Researcher: A binder for this site on a glutaredoxin domain-containing protein from Flavobacteriaceae has to cover nonpolar side chains while satisfying the histidines, charged groups and exposed loop backbone around them.

The target sequence is: MKKSTAIILFLMLCLGQQLSAQQNQSKTTPVSEKKVMIVYGSDECHHCTDTKKYLKENNIEFVFYDIDKNQEALKEMLFKLKNANISLNNLSIPVIDKQGVIFTNDIPFEAFLKKLN

The starting nanobody is: EVQLVESGGGVVQPGGSLRLSCAASGFAVSKVNMYWYRQAAGIERELIAAILRSGGPFYVDSVKGRFTISRDNSENTMYLQMNSLRAEDTGLYYCARINGGSSISSDEEAGKFSWGQGTLVTVSS

Predicted starting complex, target first:
Amino acid sequence: MKKSTAIILFLMLCLGQQLSAQQNQSKTTPVSEKKVMIVYGSDECHHCTDTKKYLKENNIEFVFYDIDKNQEALKEMLFKLKNANISLNNLSIPVIDKQGVIFTNDIPFEAFLKKLN
Amino acid sequence: EVQLVESGGGVVQPGGSLRLSCAASGFAVSKVNMYWYRQAAGIERELIAAILRSGGPFYVDSVKGRFTISRDNSENTMYLQMNSLRAEDTGLYYCARINGGSSISSDEEAGKFSWGQGTLVTVSS
Repeated sequence: MKKSTAIILFLMLCLGQQLSAQQNQSKTTPVSEKKVMIVYGSDECHHCTDTKKYLKENNIEFVFYDIDKNQEALKEMLFKLKNANISLNNLSIPVIDKQGVIFTNDIPFEAFLKKLN
Repeated sequence: EVQLVESGGGVVQPGGSLRLSCAASGFAVSKVNMYWYRQAAGIERELIAAILRSGGPFYVDSVKGRFTISRDNSENTMYLQMNSLRAEDTGLYYCARINGGSSISSDEEAGKFSWGQGTLVTVSS
């Protein structure tokens, strides 16, 4: 009886430790290394078109998403701003994702352009 | 000149409904994305809904299924139908658009939001 009780208690301790380890596993597996600059804006916004011109003239690779035409791009932009703790009260476009660093057109435009380098 | 005027706020009981209006002038509501924000006392404005130029809606999770954004192009007006209202929906409700090129704003205003004055919604028993 005492040996059987000791075995049961030992097995219960092992199972408890297994369950705790499984509950804390992370699901994140970010392996992307292809992070070109992303520009969220509108073709109706001249600061957005001037930003595209600046990037082209400086040979900076980028992807442009038009948030007026693309609902998924709008959702993506808003999600990134929330995660970066950027207030929407003074939000302006274009919004930039520079390799995970999020910033907006919220300073004088020439200073904003210099941040793209 | 771009103007946005919200109306339709008021006092309702929990579970009640309100319809907010955003009357626009100086642009066509069909030509731009438009937004509803709300502001509870002591916190920053939060986006709650948007309607794309293409007509597709966006909602944050806290209002999805209860609120419906729409527009009437002939009245140049955006709407927010709010159903199943809760105490936490209390606040000032703003409509907004993003400013375009030089045709409607100065160069420094391009890409910034234009706001209405807000309409107050109070949900209390």

How are its variants compared?

Modeller: Each is set against the parent, the best design so far. All structures and outcomes come from computational prediction, and none is confirmed by experiment. Numbering is sequential along each chain, not by an antibody scheme.

Researcher: What comes of p.Ser54His in the binder's CDR2 with p.Asp107Thr in CDR3?

Modeller: The variant is level with the parent, which stays. His54 rests against target Lys69, where serine has no steady partner. Asp107 hydrogen-bonds to target His46 and His47, whereas threonine only grazes His47. The new packing, and a new backbone bond from binder Gly100 to target His46, may offset that loss.

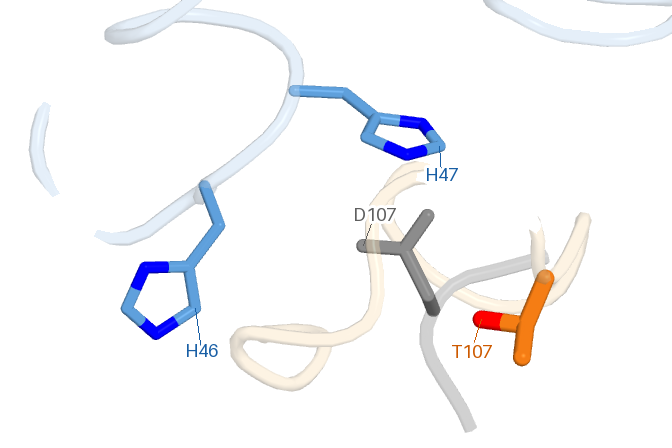
The p.Asp107Thr change, with the old side chain gray, the new one orange, and target His46 and His47 blue. These views use one predicted model apiece and draw its polar contacts as dashes; a bond that most other predictions lack is treated as absent in the text.

Researcher: And p.Arg53Tyr in CDR2 with p.Gly111Ala in CDR3?

Modeller: That pair underperforms in silico. In the parent, Arg53 lies against the like-charged target Lys69, and Gly111 pairs its backbone with target Ile93. A methyl group might obstruct so close an approach, but the variant has no reliable pose to show it.

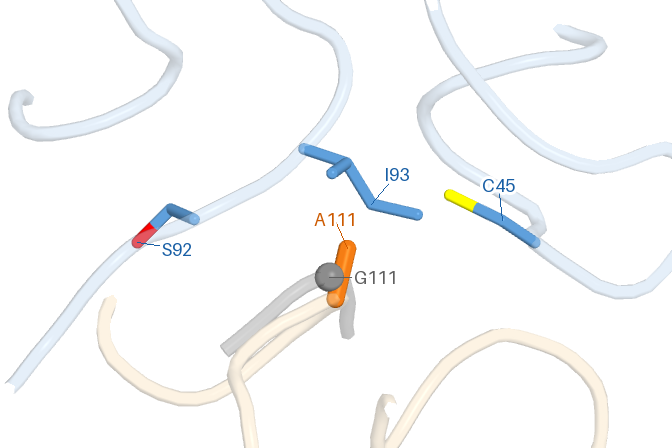
The p.Gly111Ala change beside target Cys45, Ser92 and Ile93.

Researcher: What about p.Ile98Tyr and p.Gly111Leu, both in CDR3?

Modeller: They are inferior by the score. Both original residues meet target Ile93, Ile98 by packing and Gly111 through its backbone. Larger side chains could crowd that spot, though the variant's placement is too uncertain to tell.

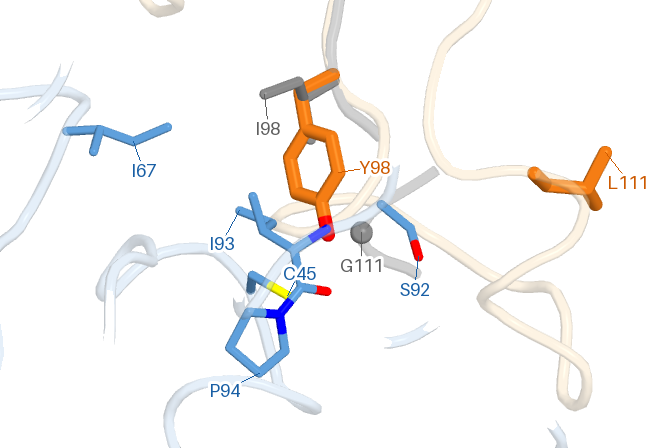
The p.Gly111Leu and p.Ile98Tyr variant laid onto the parent's pose, with target Cys45, Ile67, Ser92, Ile93 and Pro94.

Researcher: How do the neighbouring changes p.Ala110Asn and p.Gly111Met fare?

Modeller: They underperform in silico. The parent's Ala110 sits against target His47 and bonds to it through the backbone, next to Gly111's link with target Ile93. No dependable pose emerges for the variant, so lack of room is only an inference.

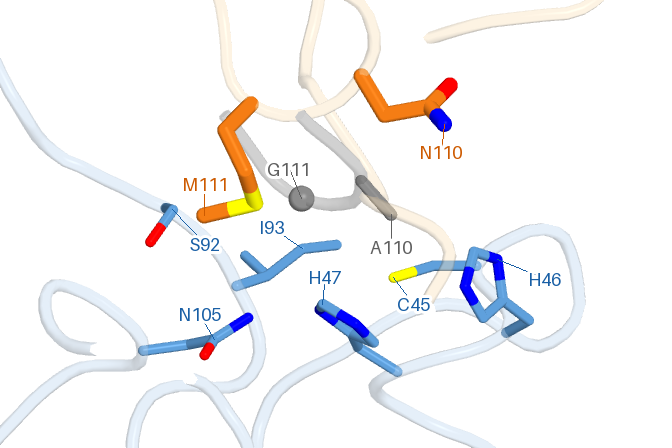
The p.Gly111Met and p.Ala110Asn variant laid onto the parent's pose, near target His46, His47, Ile93 and Asn105.

Researcher: What does p.Lys112Leu do in CDR3?

Modeller: It ties with the parent and is not kept. Lysine only brushes target Leu91 and Ser92, and leucine is just as loosely engaged, despite also reaching target Asn105. Binder Arg53 gains packing against target Asp68, without evident benefit.

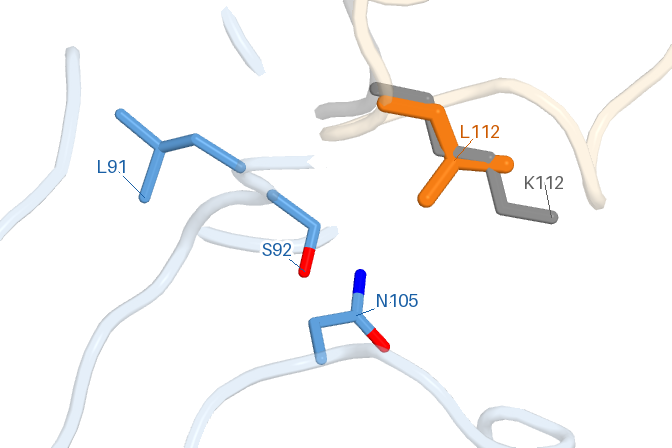
The p.Lys112Leu change beside target Leu91, Ser92 and Asn105.

Researcher: And p.Ala110Phe with p.Phe113Ile, in the same loop?

Modeller: The result is about even, so the parent stays. Phe110 keeps the backbone bond to target His47 and packs against His46 instead, so this position can accept bulk. Ile113 only skims target Leu91, which phenylalanine covers. Gains elsewhere, including binder Ile98 against that leucine, may compensate.

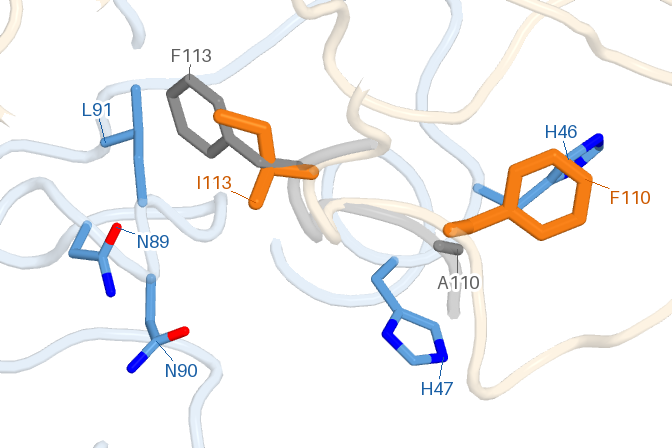
The p.Ala110Phe and p.Phe113Ile changes with target His46, His47, Asn89, Asn90 and Leu91.

Researcher: What about p.Asn33Thr in CDR1 with p.Ser103Gly in CDR3?

Modeller: This variant is far superior by the score and becomes the parent. Asn33 hydrogen-bonds to the backbone of target Ile67, while Thr33 bonds to target Asp68, whose carboxylate suits a hydroxyl. The binder's framework Glu44 also gains packing against target Asn89. Position 103 has no steady contact before or after, but glycine could alter the loop's flexibility, so the credit belongs to the pair.

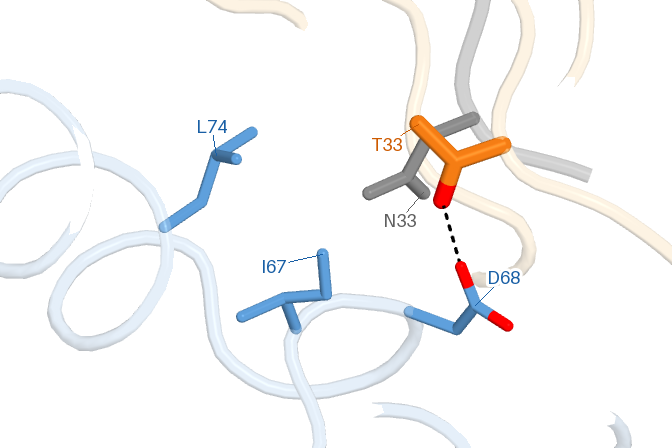
The p.Asn33Thr change beside target Ile67, Asp68 and Leu74.

Researcher: How does CDR3 take p.Ala110Gly with p.Lys112Tyr?

Modeller: The variant underperforms heavily in silico. Gly110 still makes backbone hydrogen bonds but lacks alanine's packing against target His46 and His47, and binder Asp107 loses bonds to those histidines. Tyr112 retains the bond to target Asn105's backbone and adds contact with target Ser92. A looser fit at the histidines may outweigh that addition.

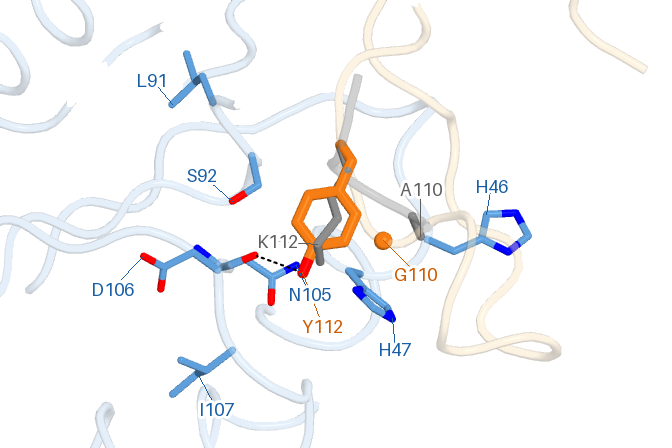
The p.Ala110Gly and p.Lys112Tyr changes near target His46, His47, Ser92 and Asn105.

Researcher: And p.Tyr35Asp in CDR1 with p.Ile98Ala in CDR3?

Modeller: They are far inferior by the score. In the parent, Tyr35 lightly touches target Ile67 and Leu74, and Ile98 packs against target Ile93. Adding charge and removing nonpolar surface probably suits this greasy patch poorly, although the variant cannot be placed with confidence.

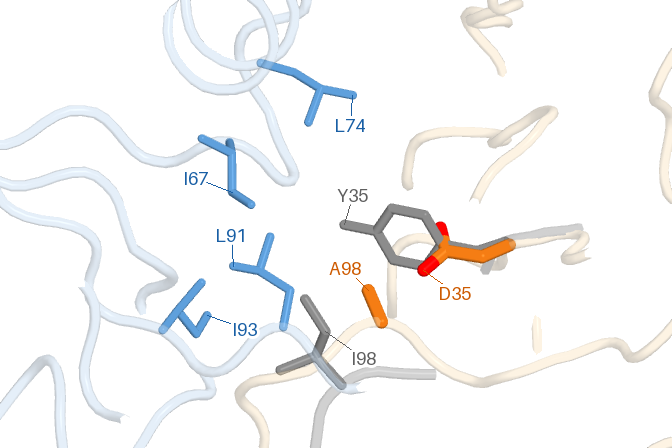
The p.Ile98Ala and p.Tyr35Asp changes with target Ile67, Leu74, Leu91 and Ile93.

Researcher: What happens with p.Thr33Phe and p.Phe113Tyr?

Modeller: The pair underperforms by a wide margin in silico. Phenylalanine cannot reproduce Thr33's side-chain bond to target Asp68, and tyrosine adds a polar group to the ring that lies on target Leu91. Without a trustworthy pose, either could be responsible.

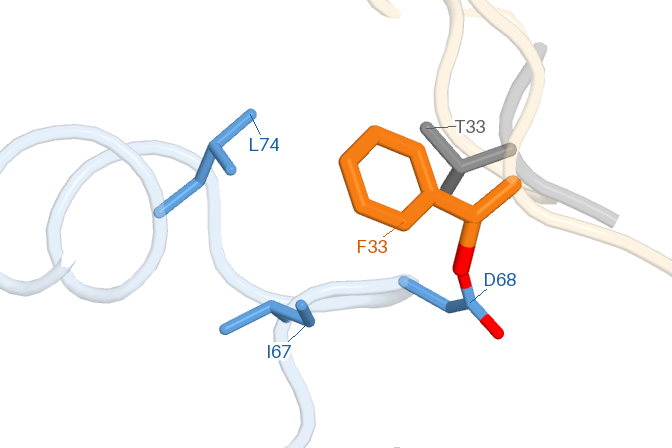
The p.Thr33Phe change beside target Ile67, Asp68 and Leu74.

Researcher: What about p.Asn99Gly with p.Gly111Ser, both in CDR3?

Modeller: That variant is far inferior by the score. Position 99 loses its faint contact with target Cys45. Ser111 leans on target His47 in place of glycine's backbone bond to Ile93, while binder Asp107 and Ala110 lose contacts with target His46. This fits a need for glycine at 111, though every replacement there comes with a second change.

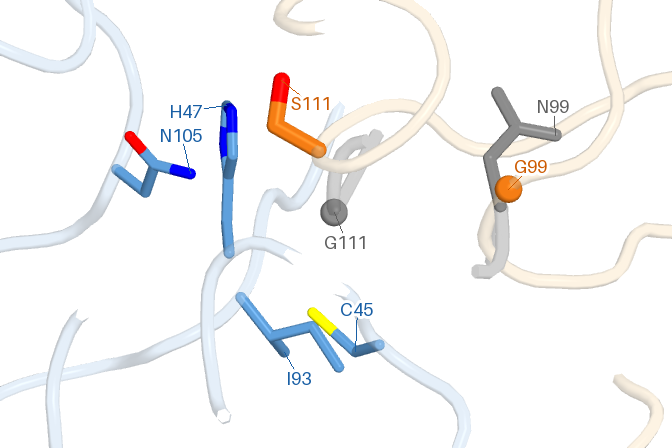
The p.Gly111Ser and p.Asn99Gly changes with target Cys45, His47, Ile93 and Asn105.

Researcher: And p.Gly100Asn with p.Phe113Asp, also in CDR3?

Modeller: They underperform severely in silico. Asn100, like glycine, only grazes the target around Cys45. Asp113 gives up the packing against target Leu91, a poor partner for a carboxylate. The binder shifts and its Asp107 loses bonds to the target histidines, which a new salt bridge from Arg53 to target Asp68 apparently cannot make up for.

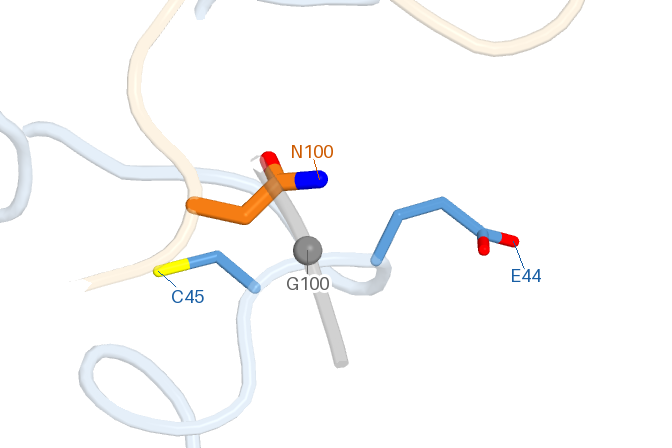
The p.Gly100Asn change beside target Glu44 and Cys45.

Researcher: How does p.Phe113Leu fare alone?

Modeller: It outperforms the parent in silico and is carried forward. Leucine packs against target Leu91 as phenylalanine does, perhaps with a better-matched shape. Elsewhere, binder Arg53 gains a salt bridge to target Asp66 and contact with Lys69, while binder Ala110 leaves target His46, so the benefit may not be purely local.

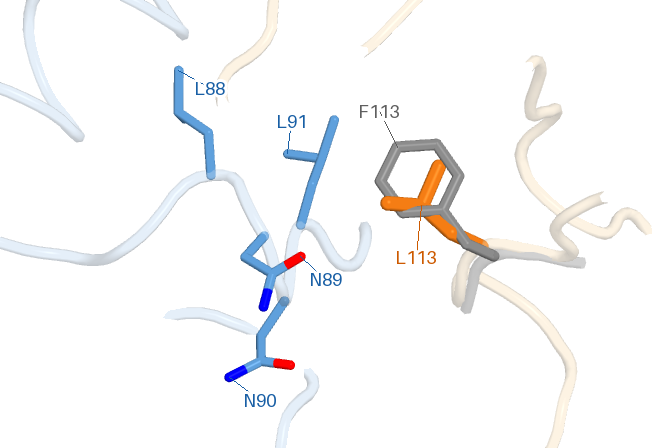
The p.Phe113Leu change with target Leu88, Asn89, Asn90 and Leu91.

Researcher: What comes of p.Thr33Lys in CDR1 with p.Leu52Ile in CDR2?

Modeller: The variant is far inferior by the score. Lys33 replaces threonine's hydrogen bond to target Asp68 with a salt bridge, but binder Arg53 loses its own bridge to target Asp66. Ile52 picks up target Lys69 while dropping leucine's contacts with Asn70 and Leu74. Pairing charges seems insufficient when the surrounding fit changes.

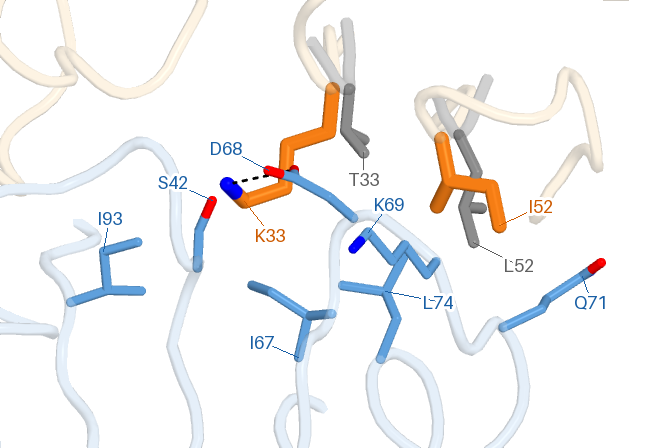
The p.Leu52Ile and p.Thr33Lys changes near target Ile67, Asp68, Lys69, Gln71 and Leu74.

Researcher: And p.Thr33Lys with p.Leu113Tyr?

Modeller: That combination greatly underperforms in silico. Lys33 again bridges to target Asp68, and Tyr113 keeps the packing on target Leu91 while adding a backbone bond. However, the binder moves, and its framework residues Tyr37, Glu44 and Leu47 lose contacts at target Ser87 and Leu88. The longer side chains may be displacing it.

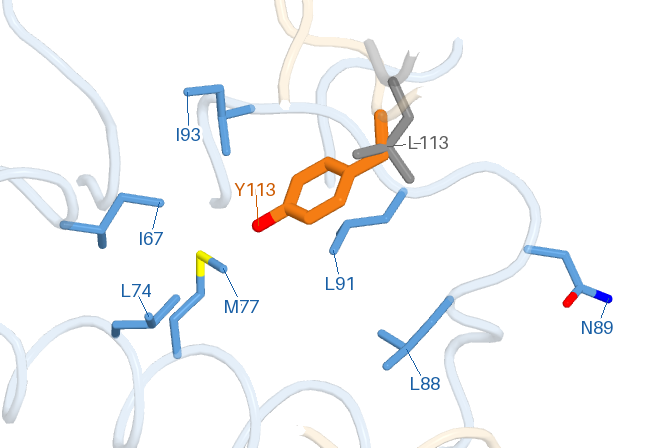
The p.Leu113Tyr change near target Leu74, Met77, Leu88, Asn89 and Leu91.

Researcher: What about p.Leu52Pro and p.Phe58Tyr in CDR2?

Modeller: They are superior by the score, and both join the parent. Pro52 keeps leucine's packing against target Asp68, Gln71 and Leu74, though not Asn70, and Tyr58 stays on target Leu78 but leaves Lys75. Binder Thr33 gains backbone-mediated bonds with target Ile67 and Asp68, and binder Val32 meets target Glu44, although some polar contacts elsewhere disappear. Proline's compact ring may let CDR1 settle closer, but neither change is isolated.

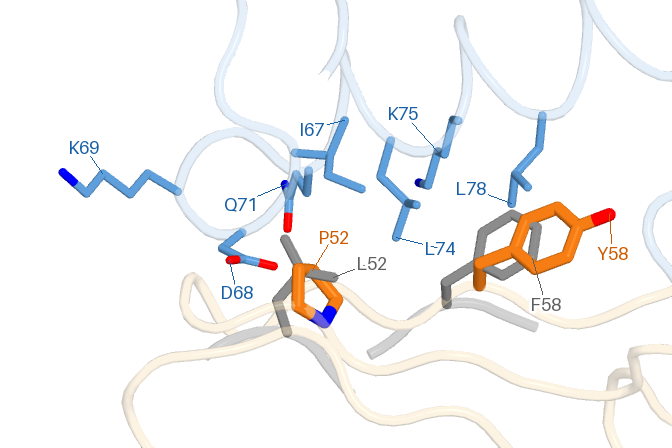
The p.Leu52Pro and p.Phe58Tyr changes near target Asp68, Gln71, Leu74, Lys75 and Leu78.

Researcher: How do p.Lys31Arg in CDR1 and p.Arg53Ala in CDR2 compare?

Modeller: They outperform the parent in silico and are kept. Lys31 hardly reaches target Glu44, whereas arginine packs against it and forms a salt bridge. Ala53 preserves the backbone bond and packing with target Asp68 while removing a positive charge from beside target Lys69. Together they plausibly put the binder's charge in a better place.

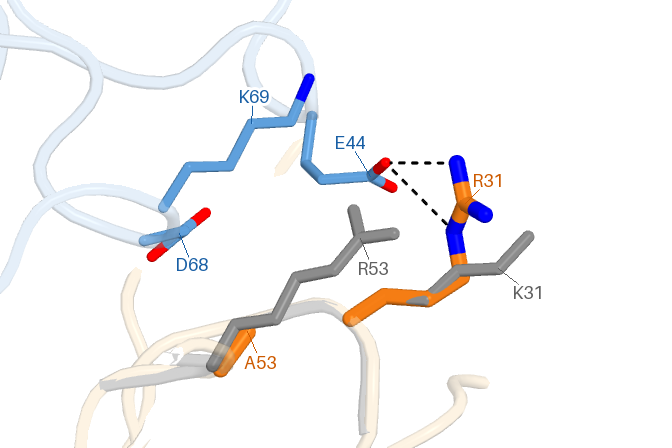
The p.Arg53Ala and p.Lys31Arg changes with target Glu44, Asp68 and Lys69.

Researcher: And p.Thr33His?

Modeller: It is inferior by the score, so threonine stays. Histidine keeps the hydrogen bonds to target Asp68 and packs against target Ile67 and Leu74, but loses the bond to Ile67's backbone. A small hydroxyl-bearing side chain seems to fit this loop better than a ring does.

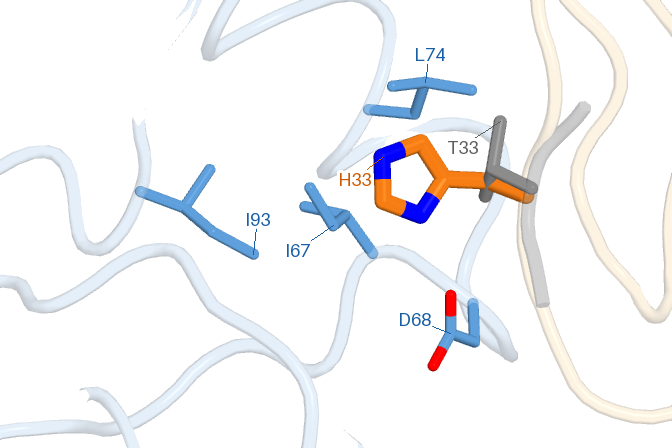
The p.Thr33His change beside target Ile67, Asp68, Leu74 and Ile93.

Researcher: Which design ranks highest overall?

Modeller: The one carrying p.Lys31Arg, p.Asn33Thr, p.Leu52Pro, p.Arg53Ala, p.Phe58Tyr, p.Ser103Gly and p.Phe113Leu. It is far superior to the start by the score, and its interface is predicted with confidence.

Its sequence is: EVQLVESGGGVVQPGGSLRLSCAASGFAVSRVTMYWYRQAAGIERELIAAIPASGGPYYVDSVKGRFTISRDNSENTMYLQMNSLRAEDTGLYYCARINGGSGISSDEEAGKLSWGQGTLVTVSS

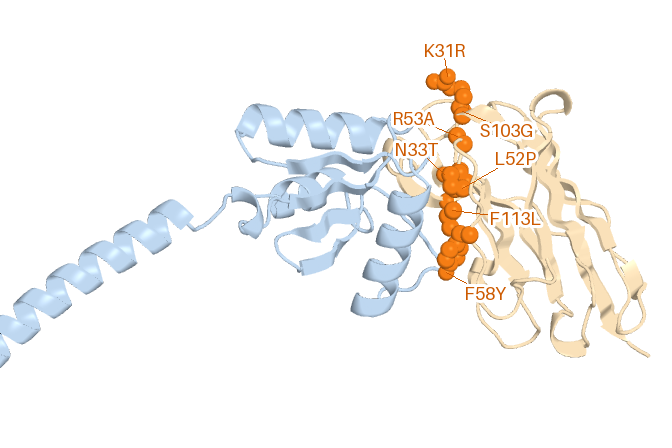
The whole final complex, with the target pale blue, the binder pale orange and the side chains that differ from the start as orange spheres.

Researcher: What does this target want from a binder?

Modeller: Around target Ile67 to Lys69, the predictions favor compact binder residues: threonine at 33 for hydrogen bonding, with Pro52 and Ala53 packed close. They favor positive charge at 31, facing target Glu44, over positive charge at 53, beside target Lys69, though those changes are judged together.

On the nonpolar surface, the favored design sets Leu113 and Tyr35 against target Leu91, Ile98 against target Ile93, and Leu47 and Tyr58 against target Leu78. Its Gly111 pairs backbones with target Ile93, Asp107 and Ala110 engage the target histidines, and framework Tyr37, Glu44 and Arg45 hydrogen-bond along target Leu88 and Asn89. Binder positions 107, 110 and 112 tolerate some substitution.

The predictions disfavor long or bulky side chains at 33, any side chain at 111, aspartate at 35 or 113, tyrosine at 113, and removing the packing at 98 or 110. Apart from histidine at 33, those warnings rest on paired changes, so they are less certain for any single residue.